Minibinder variants against a rhodanese-related sulfurtransferase

The target is a rhodanese-related sulfurtransferase from Pseudomonadota.

Target sequence: MDVFDWLTEWYEAQCDGDWEHSFGPTIDTIDNPGWSVKIELTGTDCEGRAMERRSENYEHQTNWRTCWVEDNVFNGAGGPRQLRLILETFREWVLAG

Starting binder sequence: SEQEYKSVFRNLAFEIEIKYDGKFSDKYYNDTFDKILNKGLSLEEFEKEAFKALEDYLKKLKQ

Co-folded model of the target and the binder:
């Protein structure tokens, strides 16, 4: 399944008439340039679950990314072409648990 | 190369600003980059030392 289709299905599964009024995925640009992804895990099956910080290619100006979980939030940041890989990291982590 | 060190430091700084919802001043950023770069570390050791310095600094500011 394409990662964006998967993310849509994951998001819909969290929506119970209440959760989506406080939480949900946020995808922003950052002035690196690049992307910032934040996905609230509170109230999901992933609440309280740890993820070891994963980083790639910091020596590259634009081909870098990092992902971590803190305070029940999945975080991803990376260069302009890294958004799919950030989301695939989230999917991989969710499905491994 | 020096460009690789600059990239590592820049990318780490953005990650840590996101983590702590903060900003490094240009002065602190440049002073800290130069200080750690002058130690002559491998790129891997530079990354570890830079991460700790940047994180410790912003963590203290948010307390």
């Amino acid at each position: 399944m394409d990662v964006f289709d998967w993310l849509t299905e994951w998001y819909e599964a969290q929506c119970d008439g209440d959760w989506e009024h406080s939480f949900g995925p946020t995808i922003d640009t950052i002035d690196n340039p690049g992307w910032s992804v934040k996905i609230e895990l509170t109230g999901t099956d992933c609440e309280g679950r740890a993820m070891e910080r994963r980083s790639e290619n910091y020596e590259h100006q634009t081909n870098w990314r990092t992902c971590w979980v803190e305070d029940n939030v999945f975080n991803g940041a990376g260069g302009p072409r890294q958004l799919r890989l950030i989301l695939e990291t989230f999917r991989e982590w969710v499905l491994a648990g | 190369s020096e460009q690789e060190y600059k990239s590592v430091f820049r990318n780490l700084a953005f990650e840590i600003e996101i983590k702590y919802d903060g900003k490094f001043s240009d002065k602190y950023y440049n002073d800290t980059f130069d200080k750690i770069l002058n130690k002559g570390l491998s790129l891997e050791e530079f990354e570890k030392e830079a991460f700790k310095a940047l994180e410790d600094y912003l963590k203290k500011l948010k307390q």

All structures and binding outcomes here are computational estimates, and none has been measured.

With E4W/S7A/F14W, the first trial, the binder is predicted to hold the target less firmly. In the starting design, Glu4 and Ser7 of the binder's first helix lie against target Glu59, Ser7 also meets target Gln61, and Phe14 rests on target Asp31 and Asn32. Two tryptophans may be too bulky for these polar loops, but the variant cannot be placed reliably. The starting design remains the template, the best design so far, on which each trial is built.

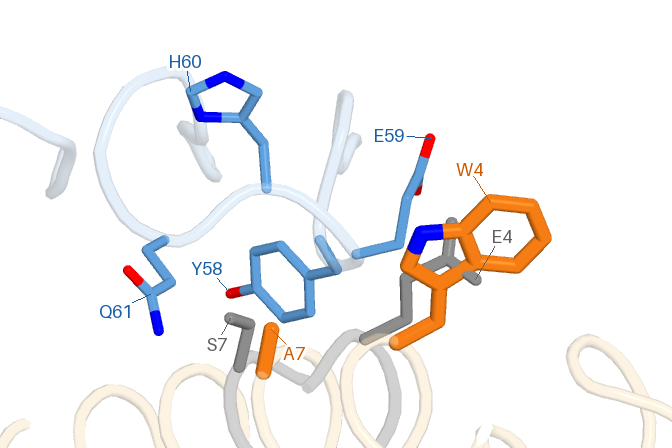
S7A and E4W near target Glu59 and Gln61, with old side chains gray, new ones orange and target residues blue. In every panel, a dashed line is a polar contact in that particular model; the discussion ignores those that don't recur across predictions.

With the template as the baseline, V8W/L12I lowers predicted affinity. Binder Val8 and Leu12 both touch target Tyr58, and Val8 makes a backbone-to-backbone hydrogen bond with it. A tryptophan could disturb so close an approach, though there is no dependable model to check. Neither edit is kept.

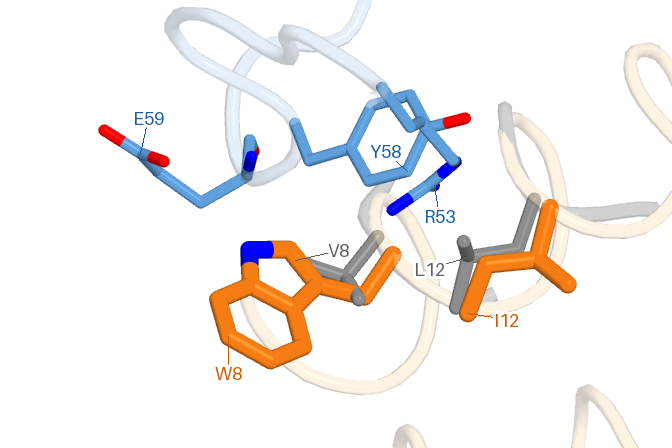
V8W and L12I beside target Arg53, Tyr58 and Glu59.

Judged against the template, S7F/L12I confers improved predicted binding. Binder Phe7 keeps the serine's contacts with target Glu59 and Gln61 and adds His60, so the ring plausibly covers more of that loop. Binder Ile12 still meets target Tyr58, while Ile18 loses target Ile30. The trial does not separate the two edits, and both enter the template.

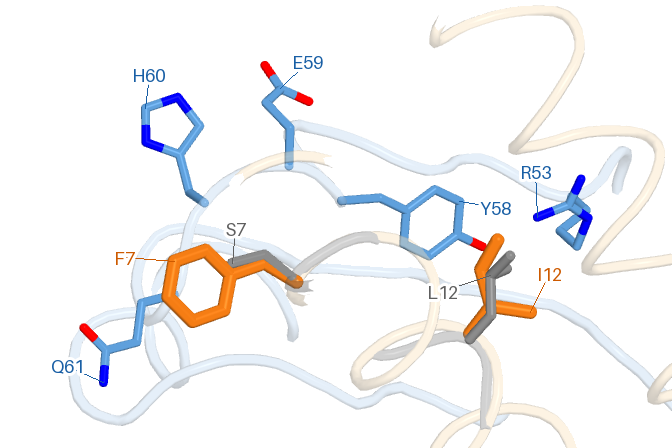
S7F and L12I with target Arg53 and the loop from Tyr58 to Gln61.

Introducing F7N/I18V is expected to lower binding. Binder Asn7 touches the same loop residues as the phenylalanine and adds a hydrogen bond to the backbone of target Glu59. Val18 trades target Trp68 for Ile30, Ser36 and Ala77, and gains a backbone hydrogen bond to target Lys38. These contacts do not explain the decline, and the template stands.

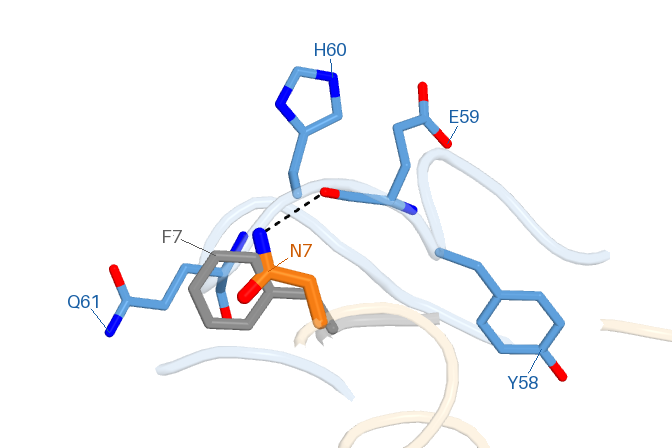
F7N against target Glu59, His60 and Gln61.

With E15G, the binder is modelled as holding the target less firmly. Binder Glu15 forms a salt bridge with target Arg53, hydrogen-bonds to Tyr58 and Thr66, and lies against Trp68. Glycine has no side chain to do any of this and also tends to destabilize helices. Either could explain why the variant finds no convincing position, and the glutamate stays.

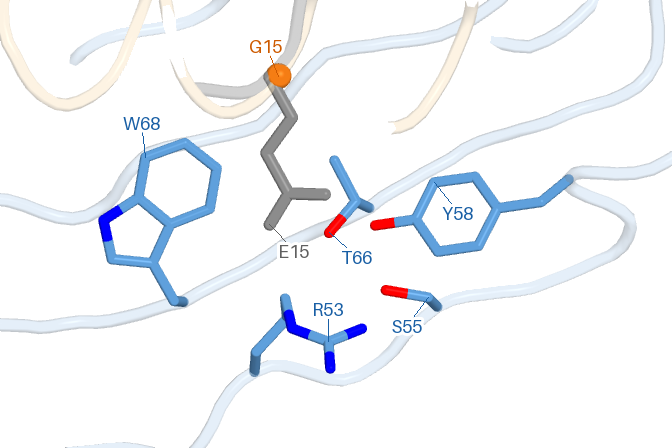
E15G among target Arg53, Tyr58, Thr66 and Trp68.

Relative to the template, E47I sharply lowers computed affinity. Glu47, on the binder's third helix, leans on target Tyr58. A hydrophobic, beta-branched residue may suit this spot poorly, but the variant's placement is uncertain, and the old contact hardly explains so large a loss. The edit is dropped.

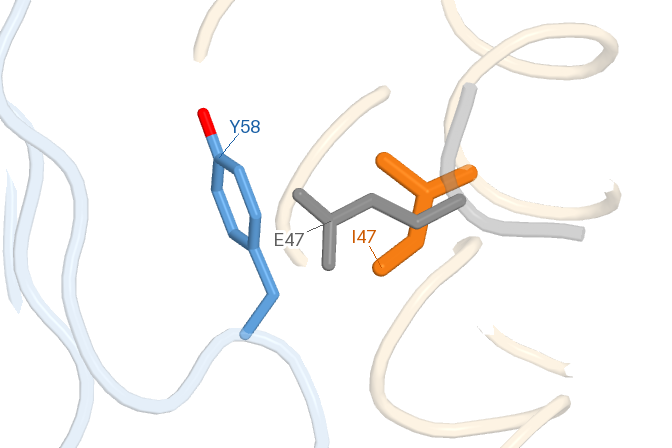
E47I next to target Tyr58.

Judged against the template, N11Y/E15H/F51I confers greatly diminished predicted binding. Binder Asn11 hydrogen-bonds to target Asn32 and Trp64 and to the backbone of Tyr58 and His60, a network that a much larger tyrosine is unlikely to reproduce. Meanwhile, target Arg53 stands to lose both the charge of binder Glu15 and the ring of Phe51, from the third helix. No reliable complex emerges, and the template is unchanged.

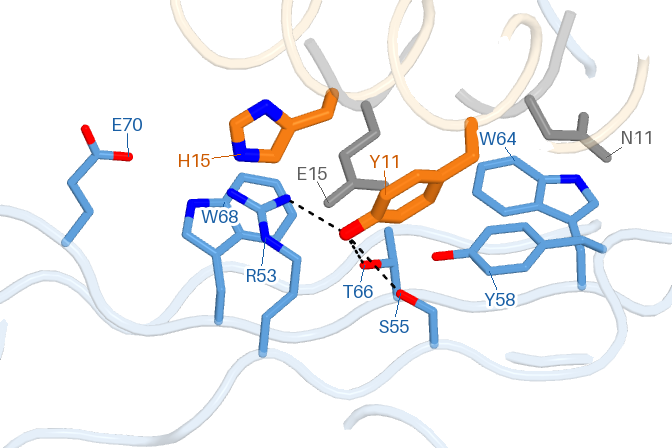
N11Y and E15H with target Arg53, Tyr58, Trp64 and Thr66.

Introducing F14S/I18V/D21R is predicted to raise binding substantially. Where binder Phe14 lay on target Asp31 and Asn32, Ser14 hydrogen-bonds to Asn32 and touches Trp64, suggesting that a small polar group suits this loop. Binder Val18 keeps target Trp68 and adds Ser36 and the backbone hydrogen bond to Lys38. In the binder's adjoining loop, Asp21 had no steady partner, whereas Arg21 lies against target Lys38 despite their like charges.

The neighbours shift too. Target Asp31 gains a salt bridge with binder Lys23 but also comes close to the negative charge of binder Glu17. Binder Arg10 loses its hydrogen bond to target Asn32, and binder Leu43 leaves target Glu59. The gain belongs to the three edits as a set, and all join the template.

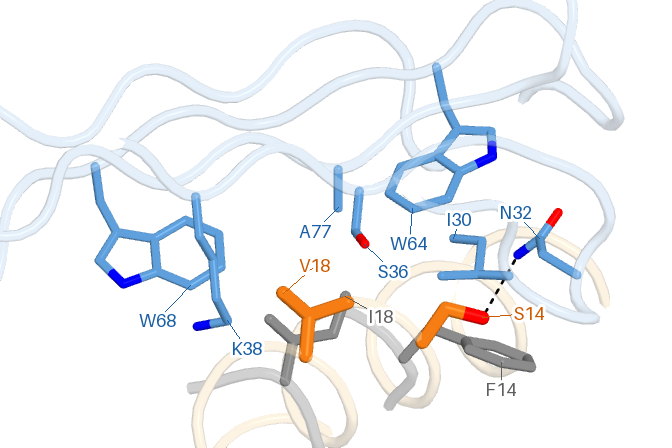
I18V and F14S with target Asn32, Ser36, Lys38, Trp64 and Trp68.

With R10Y/S14Q/E15Q, the binder is expected to hold the target far less firmly. Binder Arg10 only grazes target Asn32 and Gln61, so it has little contact to lose. Glutamine may be too long to replace Ser14 against target Asn32, and at position 15 it lacks the charge that pairs with target Arg53. With no trustworthy model of the variant, these remain inferences, and the edits are discarded.

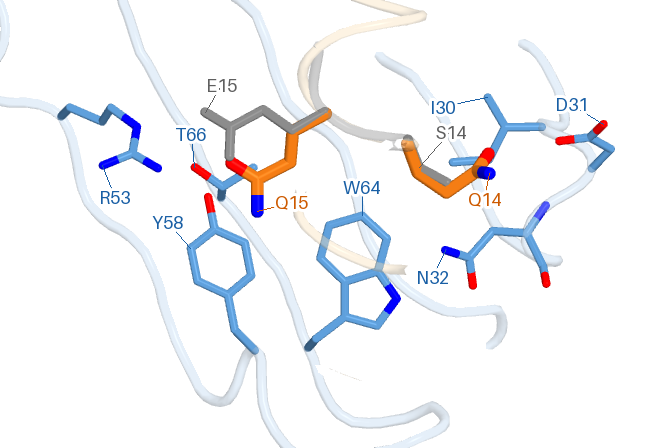
E15Q and S14Q, laid onto the template's pose, near target Asn32, Arg53 and Trp64.

Taking the template as the baseline, N11S/E15S/K23H greatly lowers predicted affinity. Serine can hydrogen-bond, but it is probably too short to span the partners of binder Asn11 or Glu15. A mostly neutral histidine is also a poor substitute for binder Lys23 opposite target Asp31. The variant has no well-defined binding mode and is set aside.

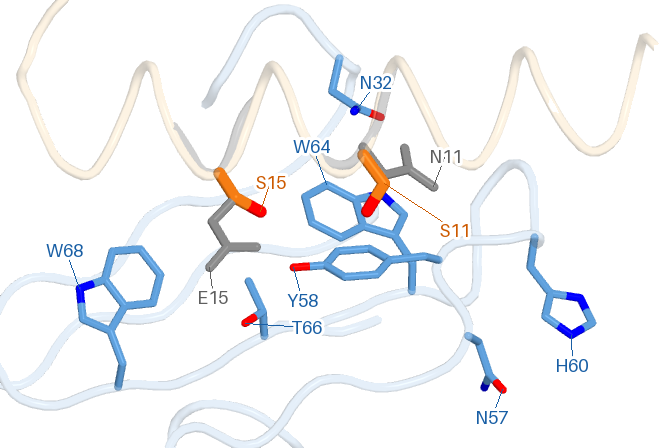
N11S and E15S, laid onto the template's pose, near target Asn32, Tyr58, Trp64 and Thr66.

Compared with the template, E4I/E15D confers much weaker computed binding. Aspartate keeps the charge of binder Glu15 but is one methylene shorter, which suggests that reach toward target Arg53 and Tyr58 matters too. However, binder Ile4 also puts a hydrophobic group where Glu4 met target Glu59, and the model is too uncertain to apportion the loss. Both glutamates stay.

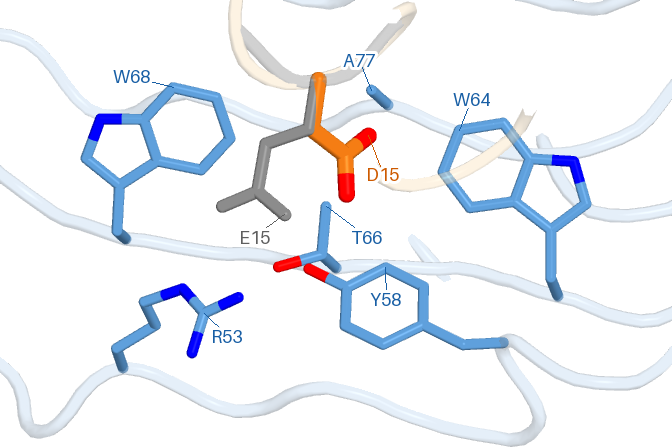
E15D, laid onto the template's pose, with target Arg53, Tyr58, Thr66 and Trp68.

Introducing N11L/E17R/V18R is predicted to lower binding steeply. Binder Arg17 might in principle relieve the repulsion with target Asp31. But leucine, though close to asparagine in size, cannot make the side-chain hydrogen bonds of binder Asn11, and Arg18 brings bulk and positive charge toward target Lys38. The new contacts cannot be assigned with confidence, and nothing is carried forward.

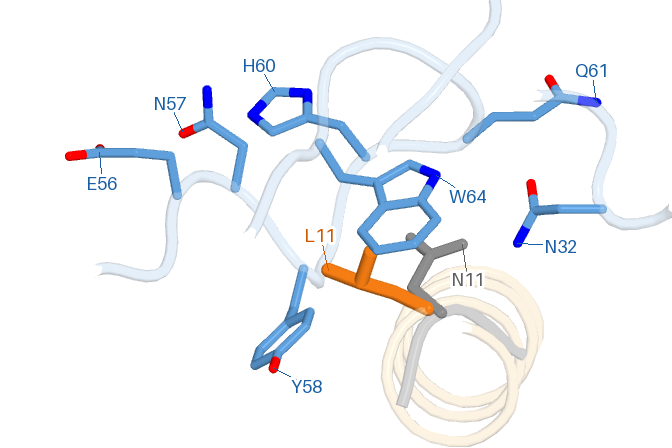
N11L, laid onto the template's pose, among target Asn32, Tyr58, His60 and Trp64.

With F51K, the binder's modelled hold on the target is far weaker. Binder Phe51 rests on target Arg53, and an aromatic ring is a good partner for a guanidinium group. Lysine removes the ring and brings a like charge, a plausible cause even though the variant cannot be positioned securely. The template keeps Phe51.

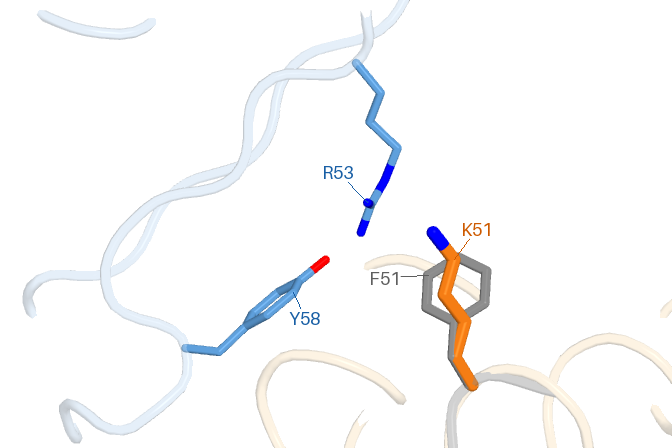
F51K, laid onto the template's pose, beside target Arg53 and Tyr58.

Against the template baseline, F7G/E17S/E47R markedly lowers predicted affinity. Binder Arg47 exchanges target Tyr58 for a salt bridge with Glu59, and Ser17 removes a like charge near target Asp31 without finding a partner. Gly7, however, only brushes target Gln61, while binder Glu4 loses target Glu59 and Val8 loses both its packing and its backbone hydrogen bond with target Tyr58. The start of the first helix appears to loosen from the loop, outweighing any electrostatic benefit. The template stands.

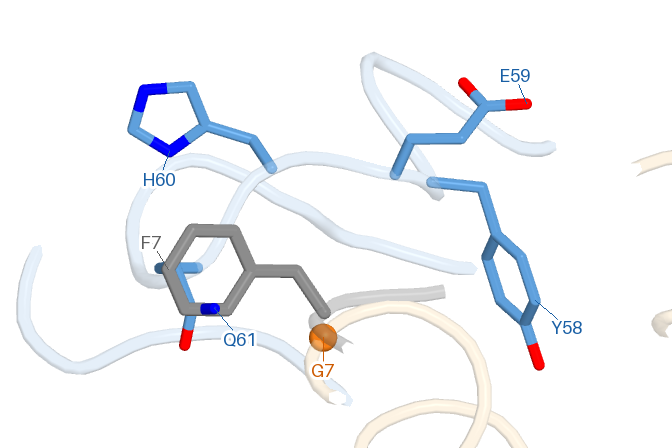
F7G opposite target Tyr58, Glu59, His60 and Gln61.

Judged against the template, I12L confers improved predicted binding. Both side chains touch target Tyr58, but leucine, the starting residue, generally sits more comfortably in a helix. Binder Glu15 now lies against target Arg53 while giving up its hydrogen bond to Thr66, binder Glu17 is no longer close to target Asp31, and binder Val18 loses target Trp68. A small reseating of the helix may be responsible, and the edit is kept.

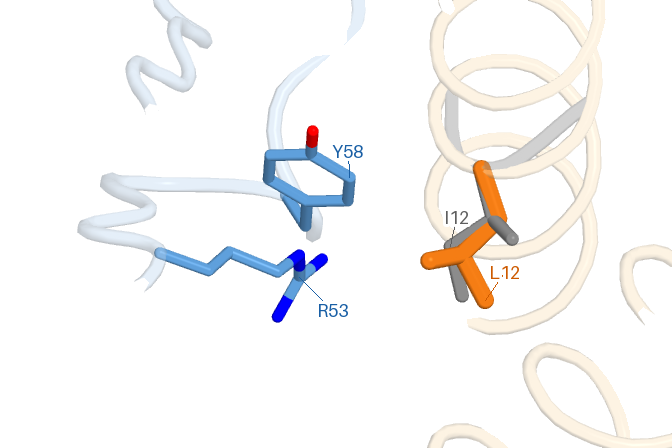
I12L beside target Arg53 and Tyr58.

Introducing E15W/V18T is expected to lower binding severely. Tryptophan cannot replace the salt bridge from binder Glu15 to target Arg53 and may crowd the strand bearing Thr66 and Trp68. Threonine keeps the shape of binder Val18 but adds polarity near target Ser36. No credible arrangement is found, and neither edit is retained.

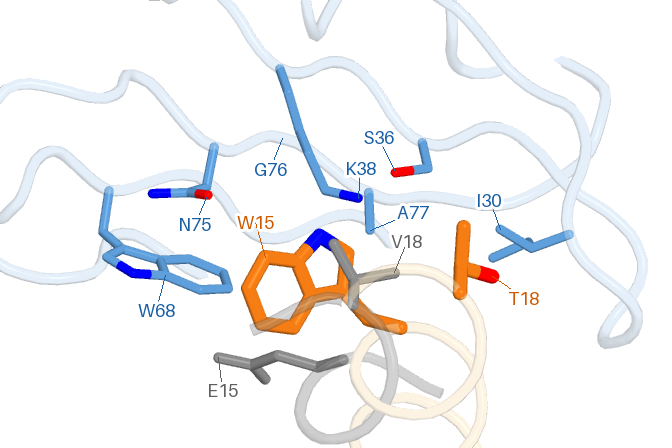
E15W and V18T with target Ile30, Ser36, Lys38 and Trp68.

The best design overall differs from the start by S7F/F14S/I18V/D21R. It has a confidently modelled interface and is predicted to bind far better than the starting design.

Final binder sequence: SEQEYKFVFRNLASEIEVKYRGKFSDKYYNDTFDKILNKGLSLEEFEKEAFKALEDYLKKLKQ

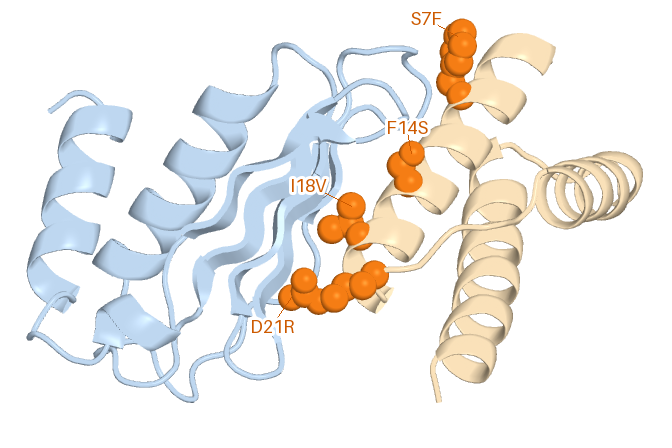
The whole final complex, with the target pale blue, the binder pale orange and the side chains that differ from the start as orange spheres.

The predictions favor a binder helix with two polar anchors. Asn11 hydrogen-bonds to target Asn32, Trp64 and the backbone of Tyr58 and His60, while Glu15 supplies charge and reach toward target Arg53 and Tyr58. Every variant replacing either fares worse, although only Glu15 is tested alone. Along the target loop from Tyr58 to Gln61, the preferred binder has an aromatic ring at 7, a compact valine at 8 and leucine rather than isoleucine at 12.

Further along the binder, the predictions favor small side chains, Ser14 and Val18, in combination with Arg21, while Lys19 and Lys23 pair with target Glu70 and Asp31, respectively. On the third helix they favor Phe51 against target Arg53, and keeping Glu47 even though it is not among the final contacts. They argue against glycine in the contact helix, tryptophan at the positions tried, a positive charge at 51, and trading packing on the Tyr58 loop for a peripheral salt bridge.